# Fitting a minibinder to a Flavobacterium DUF3010 protein

A loop lysine, met by both a helix and a strand of the binder, is the landmark of this site on a DUF3010 domain-containing protein from Flavobacterium. The binder is a 69-residue minibinder.

Target sequence: MKVCAIEIKSNKIIFVVLEKDSDNQITESTGKVKTIVLDDDHNHSQVIDCIETIHSHFNSLEIDKIVILSRSSKGQFSSSGISFKLEGFIQAYKNKPVEFVSPKTLSAFYKKNTLGIAAQFSYQSEASKLAYYILNS

Starting design: SRLRRILRREIGEYEERLEREAREDARARGEADQIPAPGNIVVRISANSAEMIANAKVYLRLKSLLRAV

Folding the sequences together gives this model.
């Protein structure tokens, strides 16, 4: 199983791709494209380019599912409007299932488990935890 | 196969272009401490990104073609 996990931070989409083989070995398969950034979500051509880039990237990855770390629309850490637009652009992908997982669900899993693979970069750590959770749940 | 080797070469060339463009973009924005490391491509969609977007489209298409062969 090969999963693309996503954390959205403000205007940035952060990717981690992990794969679990027939021997239950988990490997890093993100490749070189680590982030997509949208500067202006009120610019029509930028929005179209962003959507096309995201979906083309997923098409190039040969993945079974996409999972987004969900964000609260309520509380003291509410997301910016552009973050929810980026969620929507990803959700519109037609070719593979797109799912959400809450930070609370991840927190509960990691109380009983450890992350068995290192992220390539520190900014990918939450997406790595999400991908690993999916492959081990 | 010969087609697979050609595609891998083209993919490598576009990766180098995209890495260079990401570094140039970070420098132009005054974000020198955020210049991406080698092997780290950031695709930024901006008012000044037409060349980066065009190169990213070709790159992603080449990767999709390699998987189909």
């Amino acid at each position: 199983m090969k999963v693309c996990a996503i954390e959205i931070k403000s205007n940035k989409i952060i990717f981690v791709v992990l794969e679990k083989d027939s021997d239950n070995q988990i490997t890093e398969s993100t490749g070189k494209v680590k982030t997509i950034v949208l500067d202006d979500d009120h610019n029509h051509s930028q929005v179209i380019d962003c959507i096309e880039t995201i979906h083309s990237h997923f098409n190039s990855l040969e993945i079974d599912k996409i999972v987004i770390l969900s964000r609260s629309s309520k509380g003291q850490f509410s997301s910016s409007g552009i973050s929810f637009k980026l969620e929507g652009f990803i959700q519109a992908y037609k070719n593979k299932p797109v799912e959400f997982v809450s930070p609370k669900t991840l927190s509960a899993f990691y109380k009983k488990n450890t992350l068995g693979i290192a992220a390539q970069f520190s900014y990918q750590s939450e997406a790595s935890k999400l991908a690993y959770y999916i492959l081990n749940s | 196969s010969r087609l697979r080797r050609i595609l891998r070469r083209e993919i490598g060339e576009y990766e180098e272009r995209l890495e260079r463009e990401a570094r140039e973009d970070a420098r132009a924005r005054g974000e020198a401490d955020q210049i991406p490391a080698p092997g780290n491509i950031v695709v930024r969609i901006s008012a000044n990104s037409a060349e980066m977007i065009a190169n990213a489209k070709v790159y992603l298409r080449l990767k999709s073609l390699l998987r189909a062969v």

The lysine is target K32, and it forms salt bridges with E15 and E19 on the binder's first helix. The binder's strand makes backbone hydrogen bonds along the target from K32 to D39, while its second helix lies against a target helix and reaches loop residue E62.

Every structure and change in binding described here is computed, not measured. Each candidate is made from the best design so far and compared with it.

## 1. I45Y and R67T

Are I45Y and R67T together likely to hurt the interaction with the target?

Result: Yes, they likely hurt it badly. In the starting design, strand residue I45 makes backbone hydrogen bonds with target V37 and D39 and rests against L38, Q46 and C50. R67, on the second helix, forms a salt bridge with target E62. The candidate cannot be placed reliably on the target. Tyrosine may be too bulky, but this pair cannot separate the two effects, and neither mutation is kept.

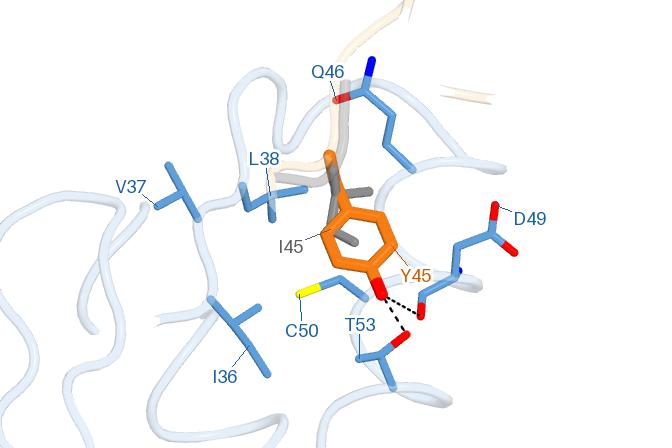
Binder mutation I45Y, with the old side chain in gray, the new one in orange and target residues including L38, Q46 and C50 in blue. Here and below, any dashes link polar atoms that lie close in one sampled model; the text counts only contacts that most of the models share.

## 2. E15D

Does E15D make this a weaker binder in the prediction?

Result: Yes, predicted binding is weaker, so E15 stays. Aspartate on the first helix still touches target K32 and keeps the salt bridge, though binder N40 loses contact with target K34. The contacts at position 15 do not explain the loss. Aspartate is shorter than glutamate and less suited to a helix, which may matter.

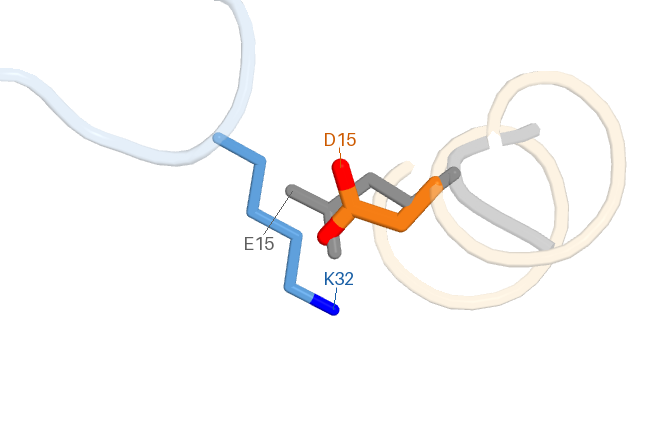
Binder mutation E15D beside target K32.

## 3. R67G

What would you expect if R67G were applied to the binder?

Result: Expect roughly unchanged binding. Arginine lies against target E62 and pairs with its charge, whereas glycine only grazes it. This suggests that the salt bridge near the end of the second helix adds little overall. The mutation is not carried forward.

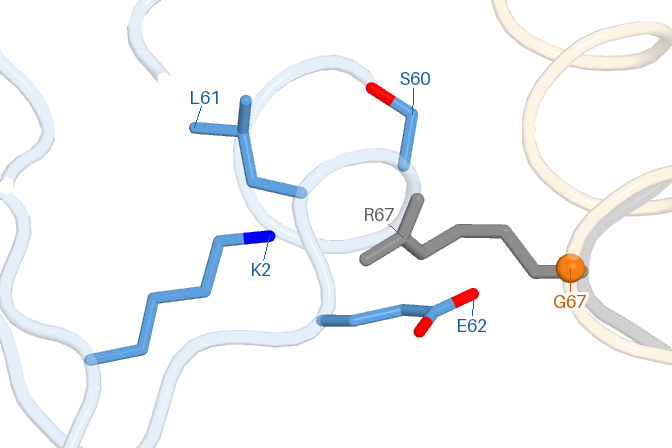
Binder mutation R67G with target K2, S60, L61 and E62.

## 4. V43A

Is V43A likely to harm the interaction?

Result: Yes, the predicted harm is large, and V43 stays. Both valine and alanine make backbone hydrogen bonds with target T35 and V37, and binder I45 even gains contact with target D49, so the contacts leave the loss unexplained. One possibility is that valine, whose branched side chain favors strands, holds this segment in shape better.

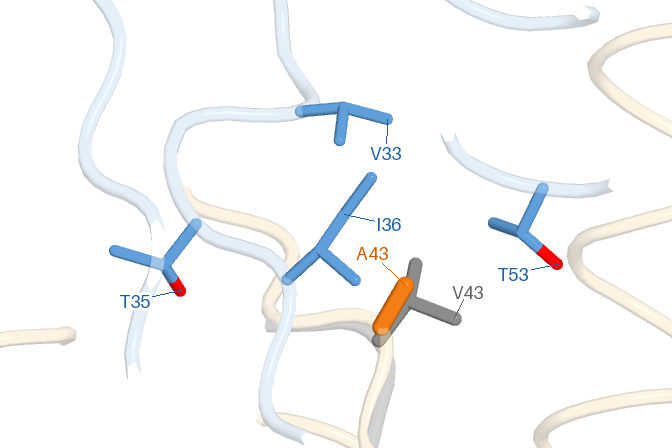
Binder mutation V43A with target V33, T35, I36 and T53.

## 5. E19Q and I45N

Do E19Q and I45N weaken predicted binding?

Result: Yes, it is predicted to be far weaker, and both are dropped. Glutamine removes the charge that E19 offers target K32, while asparagine puts a polar amide where I45 meets target L38, Q46 and C50. No dependable arrangement of the complex emerges, and either mutation could be responsible.

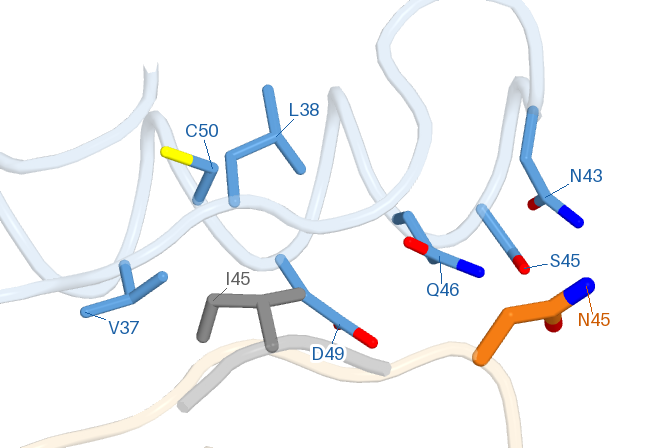
Binder mutation I45N, laid onto the earlier design's pose, with target residues including L38, Q46 and C50.

## 6. I41F and K63N

What would you expect from combining I41F with K63N?

Result: Expect much weaker binding. Strand residue I41 pairs its backbone with target K32 and K34 and nestles against K32 and V33. K63, on the second helix, touches target S60. With both replaced, the binder's position becomes uncertain. A phenyl ring might crowd the paired backbones, though K63N cannot be ruled out. The starting design stands.

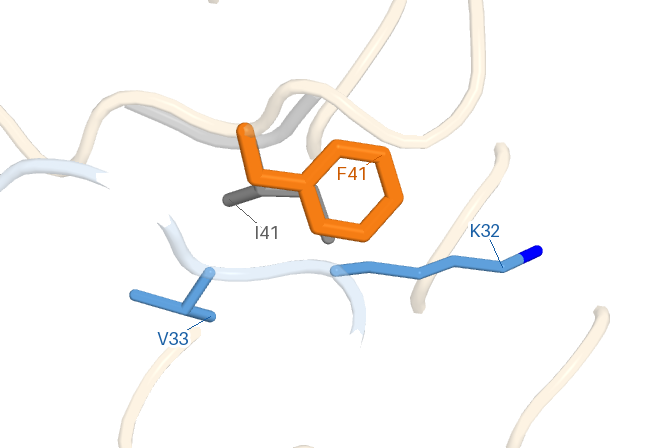
Binder mutation I41F with target K32 and V33.

## 7. E19K

Could you say whether E19K is likely to hurt the interaction?

Result: Yes, it likely hurts a great deal. The salt bridge from the first helix to target K32 gives way to a positive charge close to that lysine, so repulsion in place of attraction is a plausible cause. Binder N40 also trades its packing against target K34 for packing against Y123. E19 is retained.

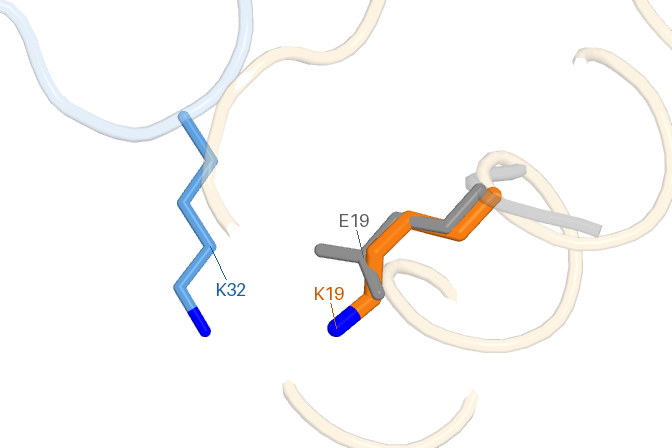
Binder mutation E19K beside target K32.

## 8. R67L

Does R67L make the design a weaker binder in the model?

Result: No, it is predicted to be a stronger one. Leucine gives up the salt bridge with target E62 but still rests against that residue and now also against S60. Elsewhere, binder I45 gains contact with target D49. Since glycine at position 67 makes little difference, the benefit probably comes from leucine's nonpolar packing or its liking for helices, more than from removing arginine. This candidate becomes the best design so far.

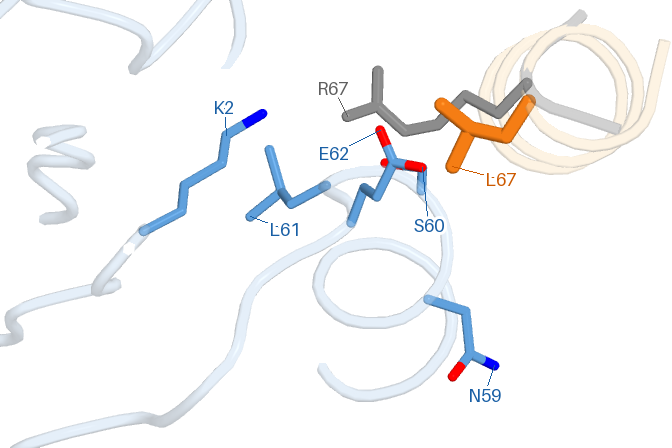
Binder mutation R67L with target residues including S60, L61 and E62.

## 9. E15K and I41N

What would you expect if E15K and I41N were applied together?

Result: Expect far weaker binding. E15K reverses a charge that pairs with target K32, and I41N makes the strand polar where it meets target K32 and V33. Both are plausible liabilities, but the model finds no trustworthy placement and their effects cannot be told apart. Neither is kept.

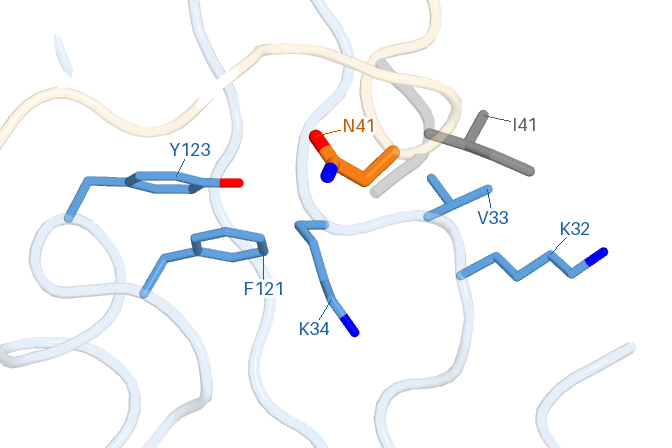
Binder mutation I41N with target K32, V33, K34, F121 and Y123.

## 10. I45N

Is I45N on its own likely to hurt the interaction?

Result: Yes, it is predicted to hurt severely, so I45 stays. In the best design so far, isoleucine sits among target L38, Q46, D49 and C50 while its backbone bonds to V37 and D39. Asparagine alone is enough to leave the binder without a reliable pose. This patch seems to need a nonpolar side chain of the appropriate shape. I45N could also account for candidate 5, leaving the effect of E19Q unknown.

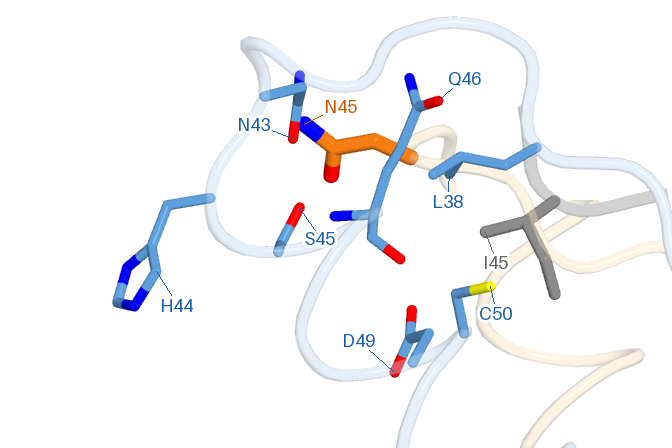
Binder mutation I45N, laid onto the earlier design's pose, with target residues including L38, Q46, D49 and C50.

## 11. N40E

Does N40E weaken modelled binding?

Result: No, modelled binding is stronger. In the loop just before the binder's strand, asparagine touches target K34 and F121 and hydrogen bonds to Y123. Glutamate keeps all of this and also packs against Y123, although binder G39 loses its backbone hydrogen bond to K34. The longer side chain may fit the aromatic rings better, and its charge may suit the nearby lysines, though it forms no salt bridge. N40E joins R67L in the best design so far.

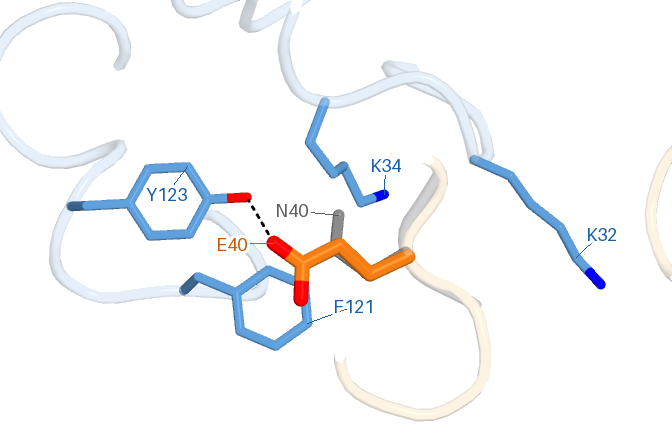
Binder mutation N40E with target K32, K34, F121 and Y123.

## 12. S64A

What would you expect from S64A?

Result: Expect binding to stay about the same. On the second helix, serine only brushes target S56, N59 and S60, and alanine brushes N59 and S60. With so little contact, the hydroxyl probably contributes little. S64 is left in place.

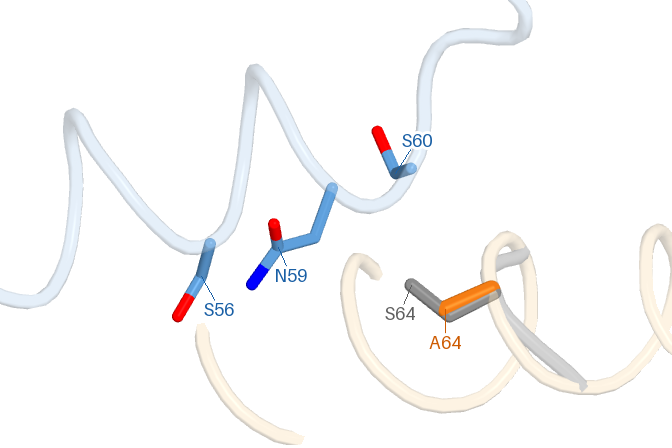
Binder mutation S64A with target S56, N59 and S60.

## 13. E21L and A32Y

Are E21L and A32Y likely to harm the interaction?

Result: No, they are actually predicted to help. Binder position 21 is on the first helix and binder position 32 is in a loop, and neither has a lasting contact with the target before or after. Elsewhere, binder K57 loses its salt bridge with target D49, so the contacts do not explain the gain. An effect on the binder's own fold is possible, but neither mutation can be credited alone. Both are carried forward.

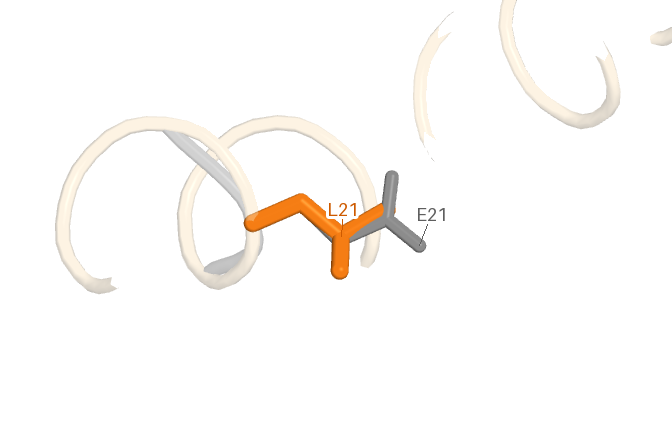
Binder mutation E21L, with no target residue near enough to be drawn.

## 14. I41V

Does I41V make this a weaker binder in the prediction?

Result: No, predicted binding is essentially unchanged. Valine preserves the strand's backbone hydrogen bonds with target K32 and K34 and its packing against K32 and V33, although binder E15 loses its salt bridge with K32. A slightly smaller branched, nonpolar side chain appears sufficient. The best design so far keeps I41.

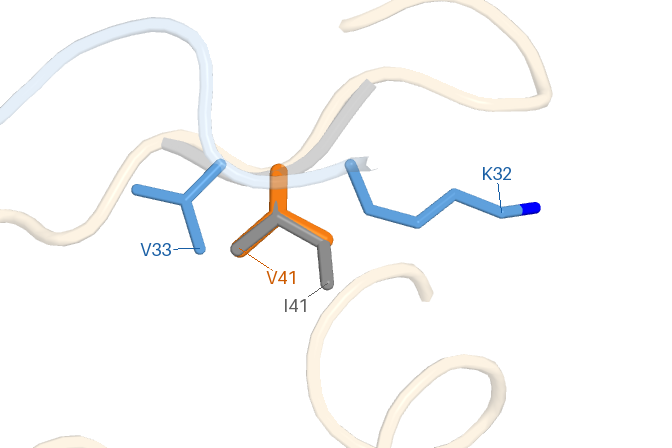
Binder mutation I41V with target K32 and V33.

## 15. I41D

What would you expect if I41D were applied instead?

Result: Expect much weaker binding. Aspartate forms a salt bridge with target K32 and has a backbone hydrogen bond to K34, but the original backbone pairing here and the contact with V33 disappear. The binder shifts: its E31 pairs with target K12, its V42 meets target F121, and its V43 backbone bonds to target K32. Meanwhile, binder E15 loses its salt bridge, A37 leaves target F121, and E40 stops packing against target K34. The new contacts apparently cannot replace a well-seated nonpolar strand residue, and I41 stays.

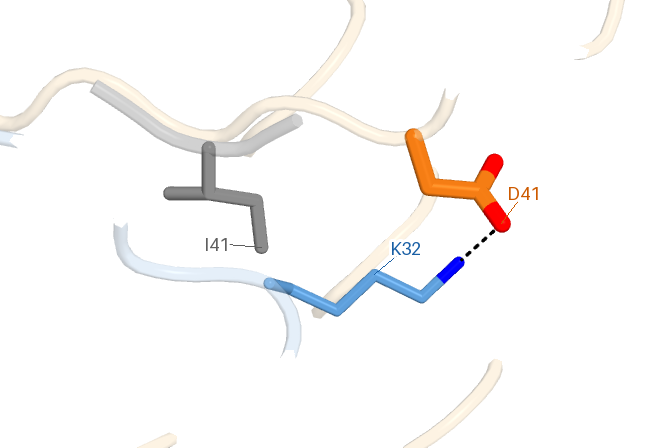
Binder mutation I41D beside target K32, with the old binder laid onto the new pose.

## 16. E15P

Is E15P likely to hurt the interaction?

Result: Yes, it likely does, and it is not kept. Proline still touches target K32 but cannot form a salt bridge. Binder K57 regains its bridge with target D49, and binder S64 hydrogen bonds to the backbone of target N59 and S60, without making up the difference. Since E15D keeps the K32 bridge yet also fares worse, while I41V loses it at no clear cost, disruption of the first helix may matter more than the missing charge.

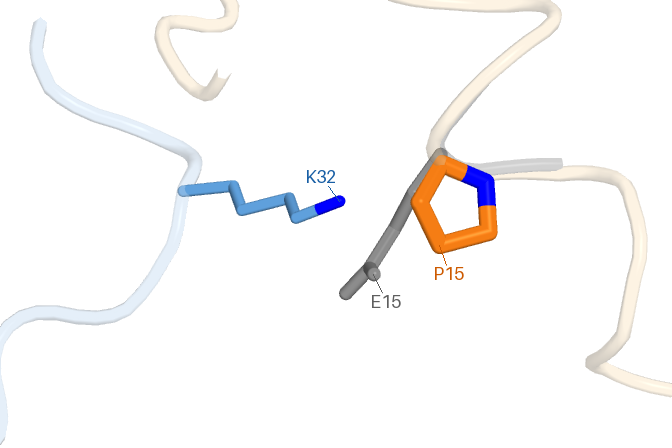
Binder mutation E15P beside target K32.

## The best design overall

Candidate 13 ranks highest. It carries E21L, A32Y, N40E and R67L, is predicted to bind far better than the starting design, and has a confidently modelled interface.

Final design: SRLRRILRREIGEYEERLERLAREDARARGEYDQIPAPGEIVVRISANSAEMIANAKVYLRLKSLLLAV

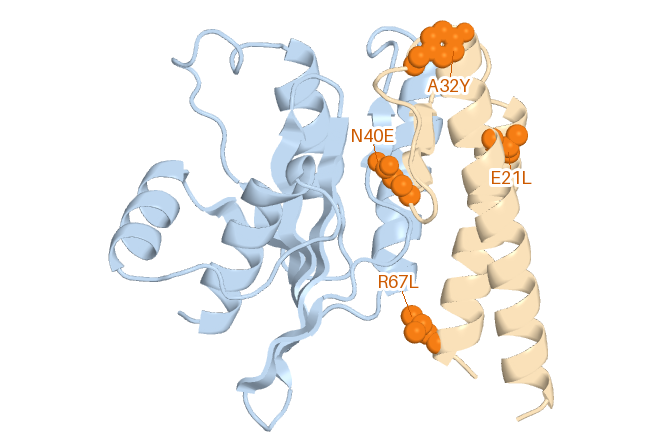
The whole final complex, with the target in pale blue, the binder in pale orange and side chains that differ from the start as orange spheres.

## What this target wants from a binder

The predictions favor a binder strand paired with the target backbone from K32 to D39 and built from branched, nonpolar residues: isoleucine or valine at 41, valine at 43 and isoleucine at 45. Facing target K32, they favor glutamates at binder positions 15 and 19.

Around this core, they prefer glutamate at binder position 40, against target K34, F121 and Y123, and leucine at 67, against target S60 and E62. Binder L21 and Y32 are favored as a pair without steady target contact, while position 64 accepts serine or alanine.

The predictions argue against aspartate at binder position 41, alanine at 43, asparagine at 45, lysine at 19, and aspartate or proline at 15. Aromatic rings at 41 and 45 are also suspect, though each appears only alongside another mutation. Throughout, a well-seated strand is a better guide to predicted binding than the presence of any one salt bridge.